# Editing a minibinder against a heme-binding protein

Target, a heme-binding protein (possibly one domain of it): MKLNLKTALKMIEAAEAKAEEIEVPMVITVLDGGGNLIAQHRMDDAIFASVDISLNKAYTSVSTKMPSHVIGEASQVDQPLFGINTTNNGRLVIFGGGFPVNDNKGNVIGAIGVSGGEVEDDMSCAEAGLEVLE

Starting design, an 81-residue minibinder: SDSRQLYFRSAELERDGDDLTMRATLRDRRGDDAHDFDVEFEYRREDGRWRLTDERSFGGGSDDAVEWAAESFLWALNNLQ

Predicted complex (target, then binder):
Amino acid sequence: MKLNLKTALKMIEAAEAKAEEIEVPMVITVLDGGGNLIAQHRMDDAIFASVDISLNKAYTSVSTKMPSHVIGEASQVDQPLFGINTTNNGRLVIFGGGFPVNDNKGNVIGAIGVSGGEVEDDMSCAEAGLEVLE
Amino acid sequence: SDSRQLYFRSAELERDGDDLTMRATLRDRRGDDAHDFDVEFEYRREDGRWRLTDERSFGGGSDDAVEWAAESFLWALNNLQ
């Protein structure tokens, strides 16, 4: 199964609704299973650095098959994946806000990344996006 | 068949040499009835490879969901180095 534009836009809409509720403007990125951009929205006043960061949070999740906060834990000093953020030309993000999108068999078919606020806020918006999937 | 969205909401890792423990909260969304449950996974490194040595769930989680999560992180441990 492939993640398509219609579904990506529904995910982004849900993430934006959460961002409005918590009053933090976000950039939300959805990538397909090959790491290709499907859609990105920058809410008004979202920090422009979050354009690249949200994309890289999604990239991290689709390429590692893990949420970026799990990669973050595994990449700390003395953890098994220490140094992973130096690979892939620095695109692997080691803090939360990126999640893989799975099909009903558990295969990774894309990812969502959210950036604009505290990591917990970014993650809450990304979770809202995931929760539209069936 | 049922669609599911299974993901790690949080994770913490504790490492002691060749032993690694993950404590995590998983979310298993099913229609409008999402629920969270806690898991604890133990891994051991032998000859440069990680193995899953124990998996426990607390407060829910199907056997399939728990196994999938444990094996997903095992894959990351063995393939992202």
């Amino acid at each position: 199964m492939k993640l398509n534009l219609k579904t990506a836009l529904k995910m982004i809409e849900a993430a934006e609704a959460k961002a409005e509720e918590i009053e933090v403007p976000m950039v939300i990125t959805v990538l397909d299973g090959g790491g290709n951009l499907i859609a990105q929205h920058r809410m008004d006043d979202a920090i422009f650095a979050s354009v690249d960061i949200s994309l890289n949070k999604a990239y991290t999740s689709v390429s590692t098959k893990m949420p970026s906060h799990v990669i973050g834990e595994a990449s700390q000093v003395d953890q098994p994946l220490f140094g992973i953020n130096t690979t892939n030309n620095g695109r692997l993000v080691i803090f939360g806000g990126g999640f893989p999108v799975n099909d009903n068999k558990g295969n990774v078919i894309g990812a969502i990344g959210v950036s604009g606020g505290e990591v917990e806020d970014d993650m809450s918006c990304a979770e809202a996006g995931l929760e539209v999937l069936e | 068949s049922d669609s599911r969205q299974l993901y790690f909401r949080s994770a913490e890792l504790e490492r002691d040499g060749d032993d690694l423990t993950m404590r995590a909260t998983l979310r298993d969304r099913r229609g409008d009835d999402a629920h969270d449950f806690d898991v604890e996974f133990e891994y051991r490194r032998e000859d440069g490879r990680w193995r899953l040595t124990d998996e426990r769930s607390f407060g829910g989680g199907s056997d399939d969901a728990v196994e999938w999560a444990a094996e997903s992180f095992l894959w990351a441990l063995n393939n992202l180095q």

The site combined nonpolar surfaces with acidic patches. The binder's first strand ran past the target's His69, Val70, Phe99, Glu127 and Leu130, while the binder's helix and the loop after it covered the target's Thr64, Lys65, Ala74, Pro80, Leu81 and Ile84. All structures and binding changes described here are computational predictions, and none was observed experimentally.

Each variant was made from the best design so far and compared with it. Edits always refer to the binder and were carried forward only where stated.

1. A11K with F73W was predicted to be strongly deleterious. In the first strand, Ala11 had only grazed the target's Val70 and Glu73, whereas lysine pressed against Val70 and hydrogen-bonded to its backbone. In the helix, tryptophan kept Phe73's contacts with the target's Val70 and Ala74 and added Met66. Those gains do not explain the result, although the binder's Trp68 and Leu80 lost contacts. Either larger side chain may have crowded the interface.

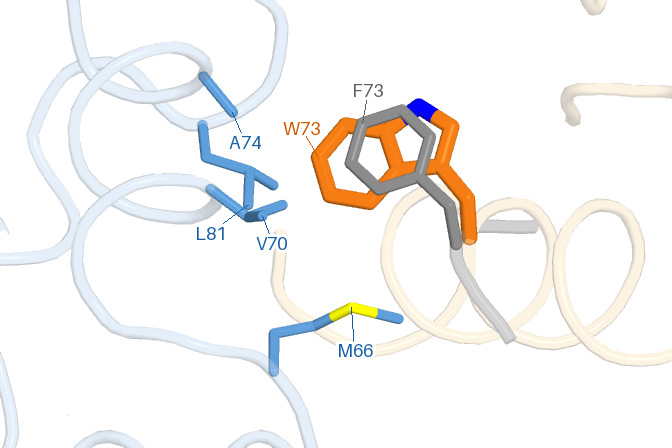
F73W beside the target's Met66, Val70, Ala74 and Leu81, with the old side chain gray, the new one orange and target residues blue. Only one of the repeated predictions is pictured each time, with dashes for its possible hydrogen bonds; the text counts only contacts that most of the models share.

2. Q5L and R27Q together were predicted to be neutral. Position 5, in the first strand, moved from the target's Leu133 to Leu130 and Glu131. Position 27, in the second strand, gave up its salt bridge to the target's Glu131, but the binder's Arg29 formed one instead, perhaps compensating.

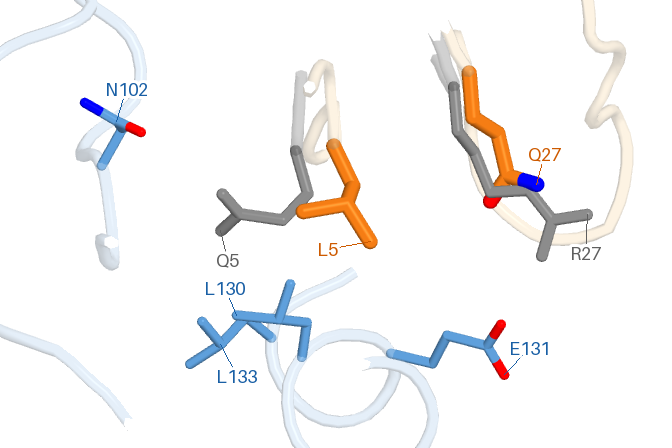
Q5L and R27Q with the target's Asn102, Leu130, Glu131 and Leu133.

3. With R29I and F73I, the modelled interaction stayed about the same. Isoleucine at second-strand position 29 still leaned on the target's Glu131 but could not make arginine's hydrogen bonds to the target backbone. Ile73 met the target's Met66 in place of Val70 and Ala74. New hydrogen bonds from the binder's Ser3 and Leu6 may have offset the losses.

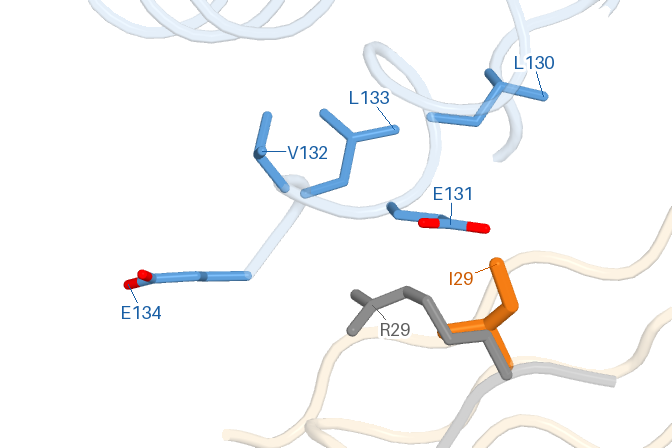
R29I beside the target's stretch from Leu130 to Glu134.

4. S10V, E12V and A76Q were predicted to diminish binding sharply. The original residues had only brushed the target: Ser10 at its His69, Glu12 at its Glu73, and the helix residue Ala76 at its Met66 and Leu81. The variant could not be placed reliably, so its contacts and the responsible edit remained unknown.

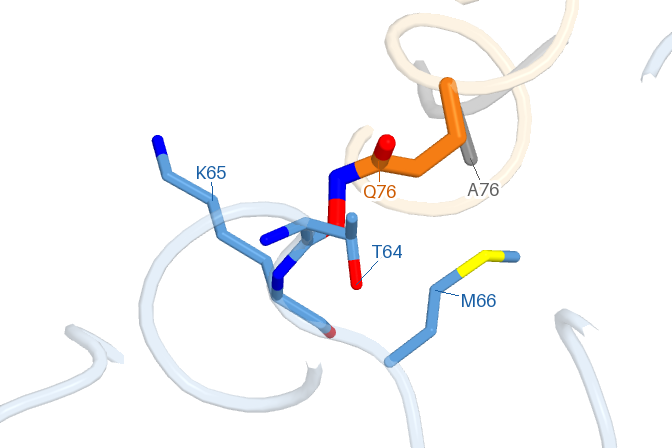
A76Q with the target's Thr64, Lys65 and Met66.

5. For S3R, A11Y and R15F, the predicted effect was strongly negative. Ser3, in the N-terminal loop, had hydrogen-bonded to the backbone of the target's Glu134, and Arg15, in the first strand, to that of Asp78. Phenylalanine cannot donate such a side-chain bond, and tyrosine needs far more room than Ala11. Both are possible causes, but no trustworthy binding arrangement emerged to check them against.

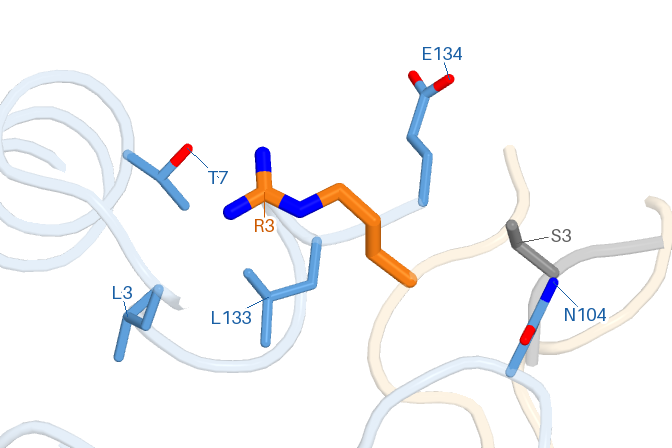
S3R, with the variant laid onto the earlier design's pose, near the target's Leu3, Thr7, Asn104, Leu133 and Glu134.

6. S72R was predicted to boost binding, and this variant became the best design so far. Serine in the helix had scarcely reached the target's Met66. Arginine lay along the target's Lys65 and Met66 and hydrogen-bonded to the backbone of Lys65 and Gly106. Its long stem and several hydrogen-bond donors probably let it bridge two target loops that serine was too short to span.

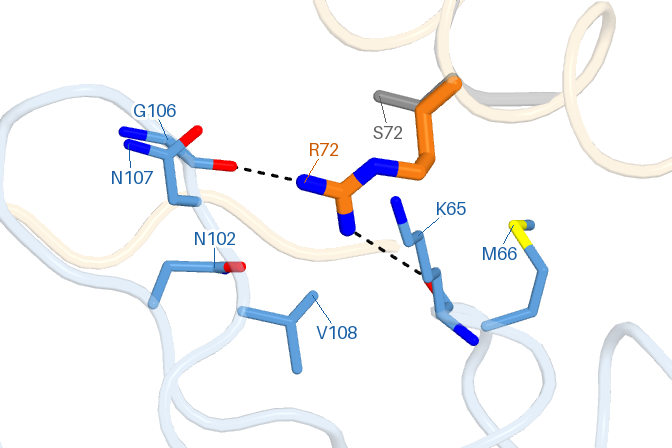
S72R among the target's Lys65, Met66, Asn102, Gly106, Asn107 and Val108.

7. The modelled interaction became much weaker with R9E and L20F. Position 9, in the first strand, kept its backbone hydrogen bond to the target's His69, but its salt bridge with the target's Glu127 became a close approach of two negative charges. Phe20, in the second strand, rested on the target's Pro80 as leucine had. Charge repulsion is the likelier cause, though the edits were not separated and the binder's Leu13, Arg15 and Arg27 also lost contacts.

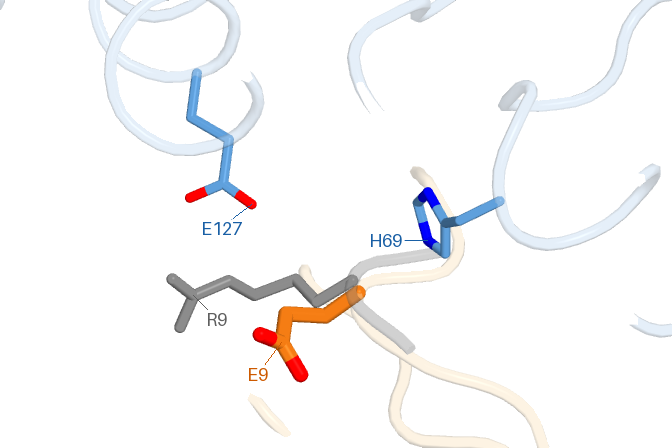
R9E with the target's His69 and Glu127.

8. G60N was predicted to be neutral. Neither glycine nor asparagine at this loop position made lasting contact with the target, and small rearrangements around the binder's Arg29 and Phe-free helix start at Trp68 had no evident net effect.

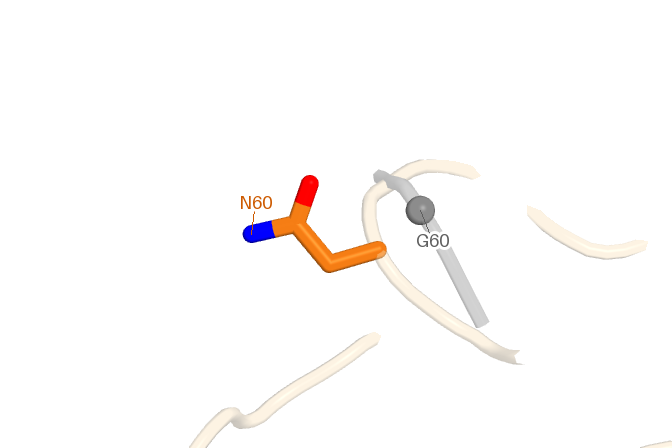
G60N, with no target residue close enough to be drawn.

9. Combining G59D with R72T had a negative predicted effect. Loop position 59 stayed clear of the target with either residue. Threonine lost Arg72's hydrogen bonds and only skimmed the target's Lys65 and Met66. Its resemblance to the original serine supports the inference that position 72 needs reach, although a cost from Asp59 cannot be excluded.

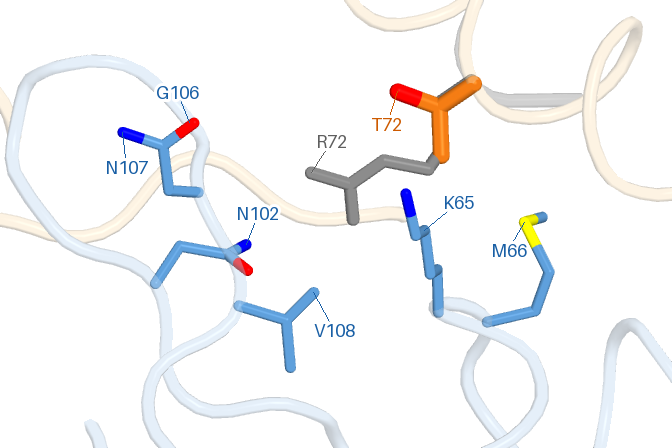
R72T among the target's Lys65, Met66, Asn102, Gly106, Asn107 and Val108.

10. S10E, E14Y and L80P together were predicted to be deleterious. In the first strand, position 10 remained marginal to the target's His69, and position 14 lost a faint contact with its Gln79. The clearest change was near the C-terminus, where Leu80 had nestled against the target's Thr64, Leu81 and Ile84, and proline retained only a trace of contact with Leu81. Uncovering this largely nonpolar patch plausibly contributed.

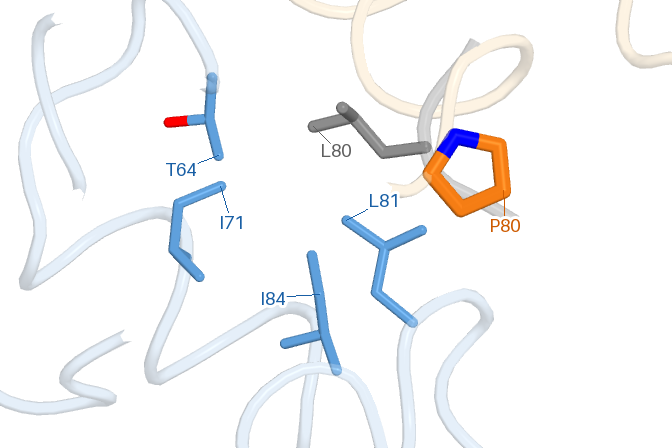
L80P with the target's Thr64, Ile71, Leu81 and Ile84.

11. L20R with R27N was predicted to diminish binding. Arg20 exchanged leucine's nonpolar contact with the target's Pro80 for hydrogen bonds to its Gln79 and the backbone of its Asp78, a bond the binder's Arg15 lost. Asn27 no longer reached the target's Glu131. Since that salt bridge had seemed replaceable in variant 2, suspicion falls more on position 20, where polar bonds may have been a poor substitute for covering proline.

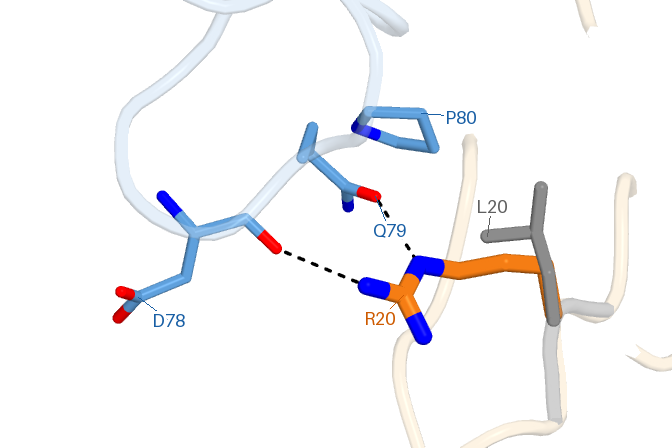
L20R beside the target's Asp78, Gln79 and Pro80.

12. A34I left the modelled interaction essentially unchanged. This third-strand position had no persistent target contact before or after, so the added nonpolar bulk apparently had nothing to engage.

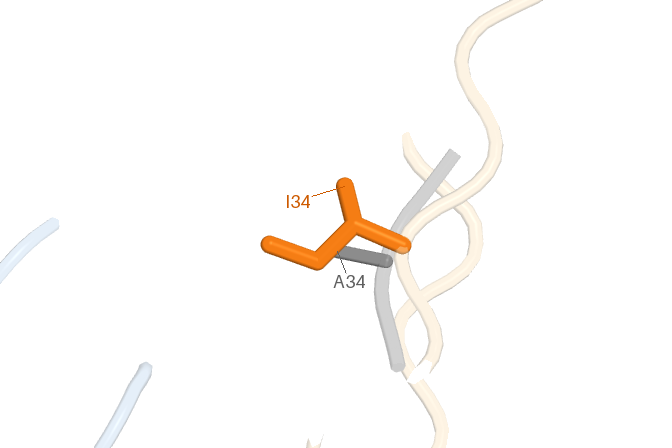
A34I, with no target residue within drawing range.

13. The predicted effect of L6R was neutral. This first-strand residue hydrogen-bonded to the target's Asn102 through its own backbone, which arginine did just as leucine had. That probably explains why such different side chains were tolerated.

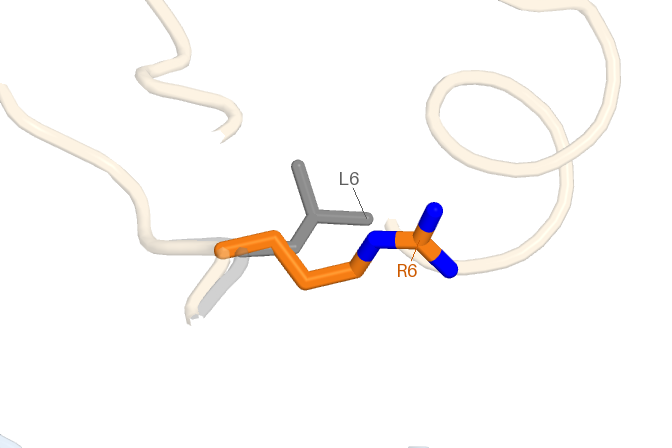
L6R, with no target residue near enough to appear.

14. F73Y and L80P made the modelled interaction far weaker. Tyrosine kept phenylalanine's contacts with the target's Met66, Val70 and Ala74, while proline again withdrew from the patch around the target's Ile84. The predicted loss exceeded that of variant 10, which also contained L80P, hinting that tyrosine's hydroxyl suited its nonpolar surroundings poorly. The contacts alone did not show this.

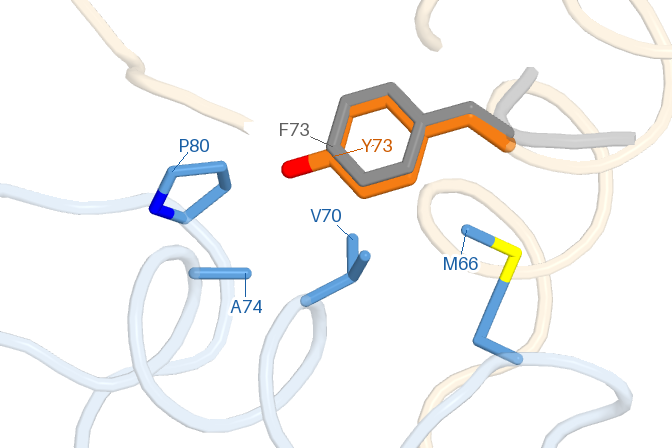
F73Y with the target's Met66, Val70, Ala74 and Pro80.

15. S3F with W68F was predicted to be beneficial, and both edits entered the best design so far. Ser3 had sat by the target's Leu133 and Glu134. Phe3 instead lay against the target's Lys105 and Gly106, with its backbone hydrogen-bonding to Asn102 and Asn104, and the binder's Asp2 and Arg4 joined it at that loop. In the helix, Phe68 replaced tryptophan's hydrogen bond to the target's Gly106 with a nonpolar contact. The smaller ring may have made room for the relocated N-terminus, but neither edit was tested alone.

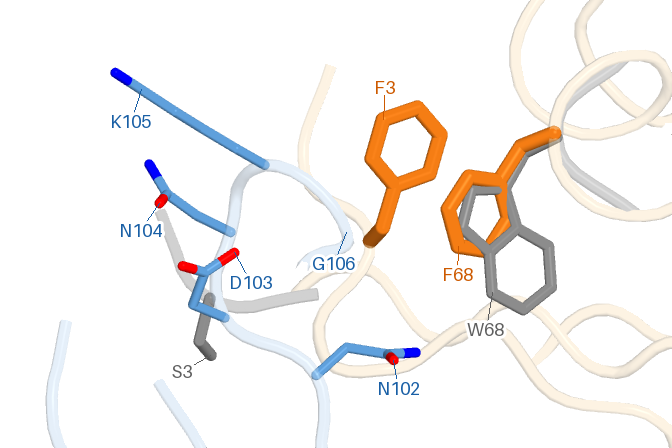
S3F and W68F, with the old binder laid onto the new pose, beside the target's Asn102 to Gly106.

16. With F3K and E12F, the modelled interaction got weaker. Lys3 returned to the target's Glu134, and the binder's Asp2 and Arg4 also left the target's Asn104 loop. Position 12 remained at the fringe of the target's Glu73. This suggests that the aromatic ring at position 3 had helped anchor the N-terminus, though Phe12 may have had its own cost.

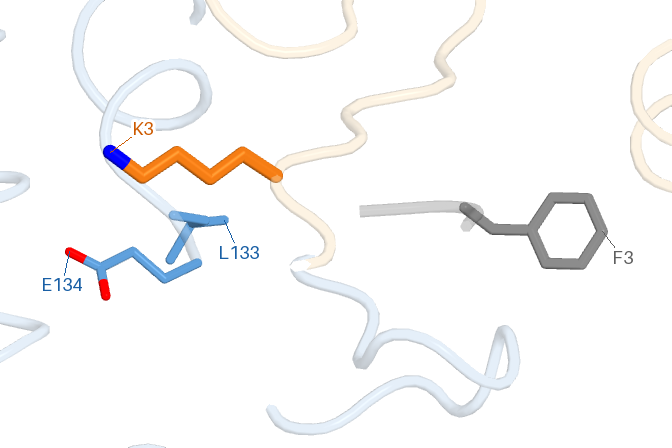
F3K, with the old binder laid onto the new pose, near the target's Leu133 and Glu134.

17. D19R was predicted to be neutral. Neither residue at this second-strand position engaged the target consistently, which is probably why reversing the charge mattered so little.

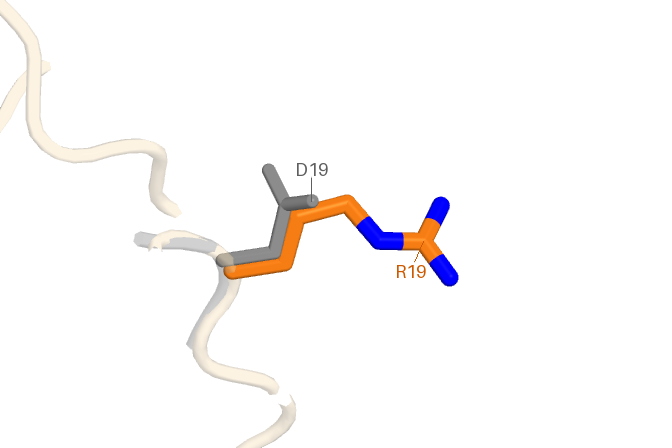
D19R, with no target residue close enough to be shown.

18. L6V, A24G and R27T were predicted to boost binding, and all were carried into the best design so far. None of the new residues held a target contact. Previously, Leu6 had just skimmed the target's Asn102 and Arg27 its Glu127 and Glu131, while Ala24, in the second strand, had made no contact. The N-terminus shifted, however: the binder's Ser1 and Asp2 took over backbone hydrogen bonding to the target's Asn104 from Phe3, and Asp2 met the target's Met1. The benefit was presumably indirect, and the contacts do not reveal which edit produced it.

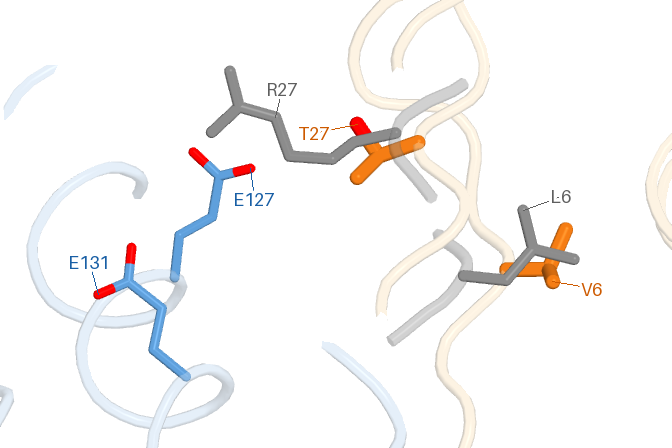
R27T and L6V with the target's Glu127 and Glu131.

19. A11R had a negative predicted effect. Where alanine had hardly met the target's Val70 and Glu73, arginine lay against its His69 and Glu73 and hydrogen-bonded to the His69 backbone. Meanwhile, the binder's Arg9 lost its backbone hydrogen bond to His69, and the binder's Phe8 left the target's Met66. The long side chain probably disturbed the strand's seating, which would also fit the variants carrying lysine or tyrosine here.

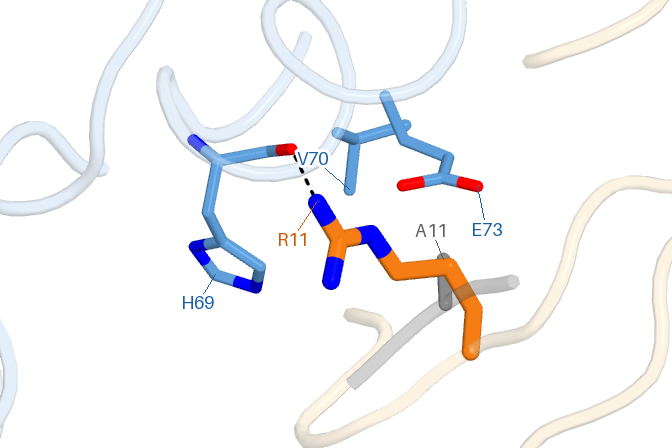
A11R beside the target's His69, Val70 and Glu73.

The overall best design was variant 18, carrying S3F, L6V, A24G, R27T, W68F and S72R. It was predicted to bind far more strongly than the starting design, with a confidently modelled interface.

Final sequence: SDFRQVYFRSAELERDGDDLTMRGTLTDRRGDDAHDFDVEFEYRREDGRWRLTDERSFGGGSDDAVEFAAERFLWALNNLQ

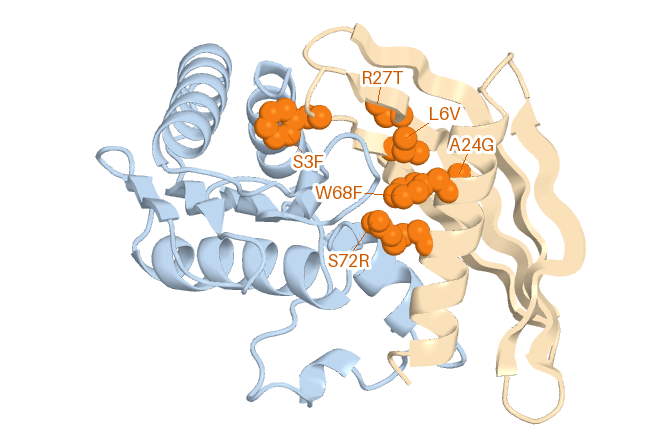
The whole final complex, with the target pale blue, the binder pale orange and side chains that differ from the start as orange spheres.

For this target, the predictions favored a closely seated first strand. The binder's Phe8 and Arg9 made backbone hydrogen bonds to the target's His69, and Arg9 paired with the target's Glu127, where an acidic partner looked unfavorable. The binder's Tyr7 covered the target's Phe99 and Leu130, though it was never edited. Position 11 did best as a small alanine.

On the helix, the predictions favored a long hydrogen-bond donor, arginine, at position 72, the best-isolated improvement. They also favored nonpolar side chains of moderate size: phenylalanine or perhaps isoleucine at 73, phenylalanine at 68, and leucine at 20 and 80 over the target's Pro80, Leu81 and Ile84. At the N-terminus they favored Phe3, which finally settled among the target's Met1, Val101, Ile109 and Leu133. These preferences came from combined edits and are less certain.

Positions 19, 34 and 60 appeared tolerant. The choices the predictions argued against, mostly in combination, were large residues at 11, glutamate at 9, arginine at 20, short side chains at 72, tryptophan or tyrosine at 73, and proline at 80.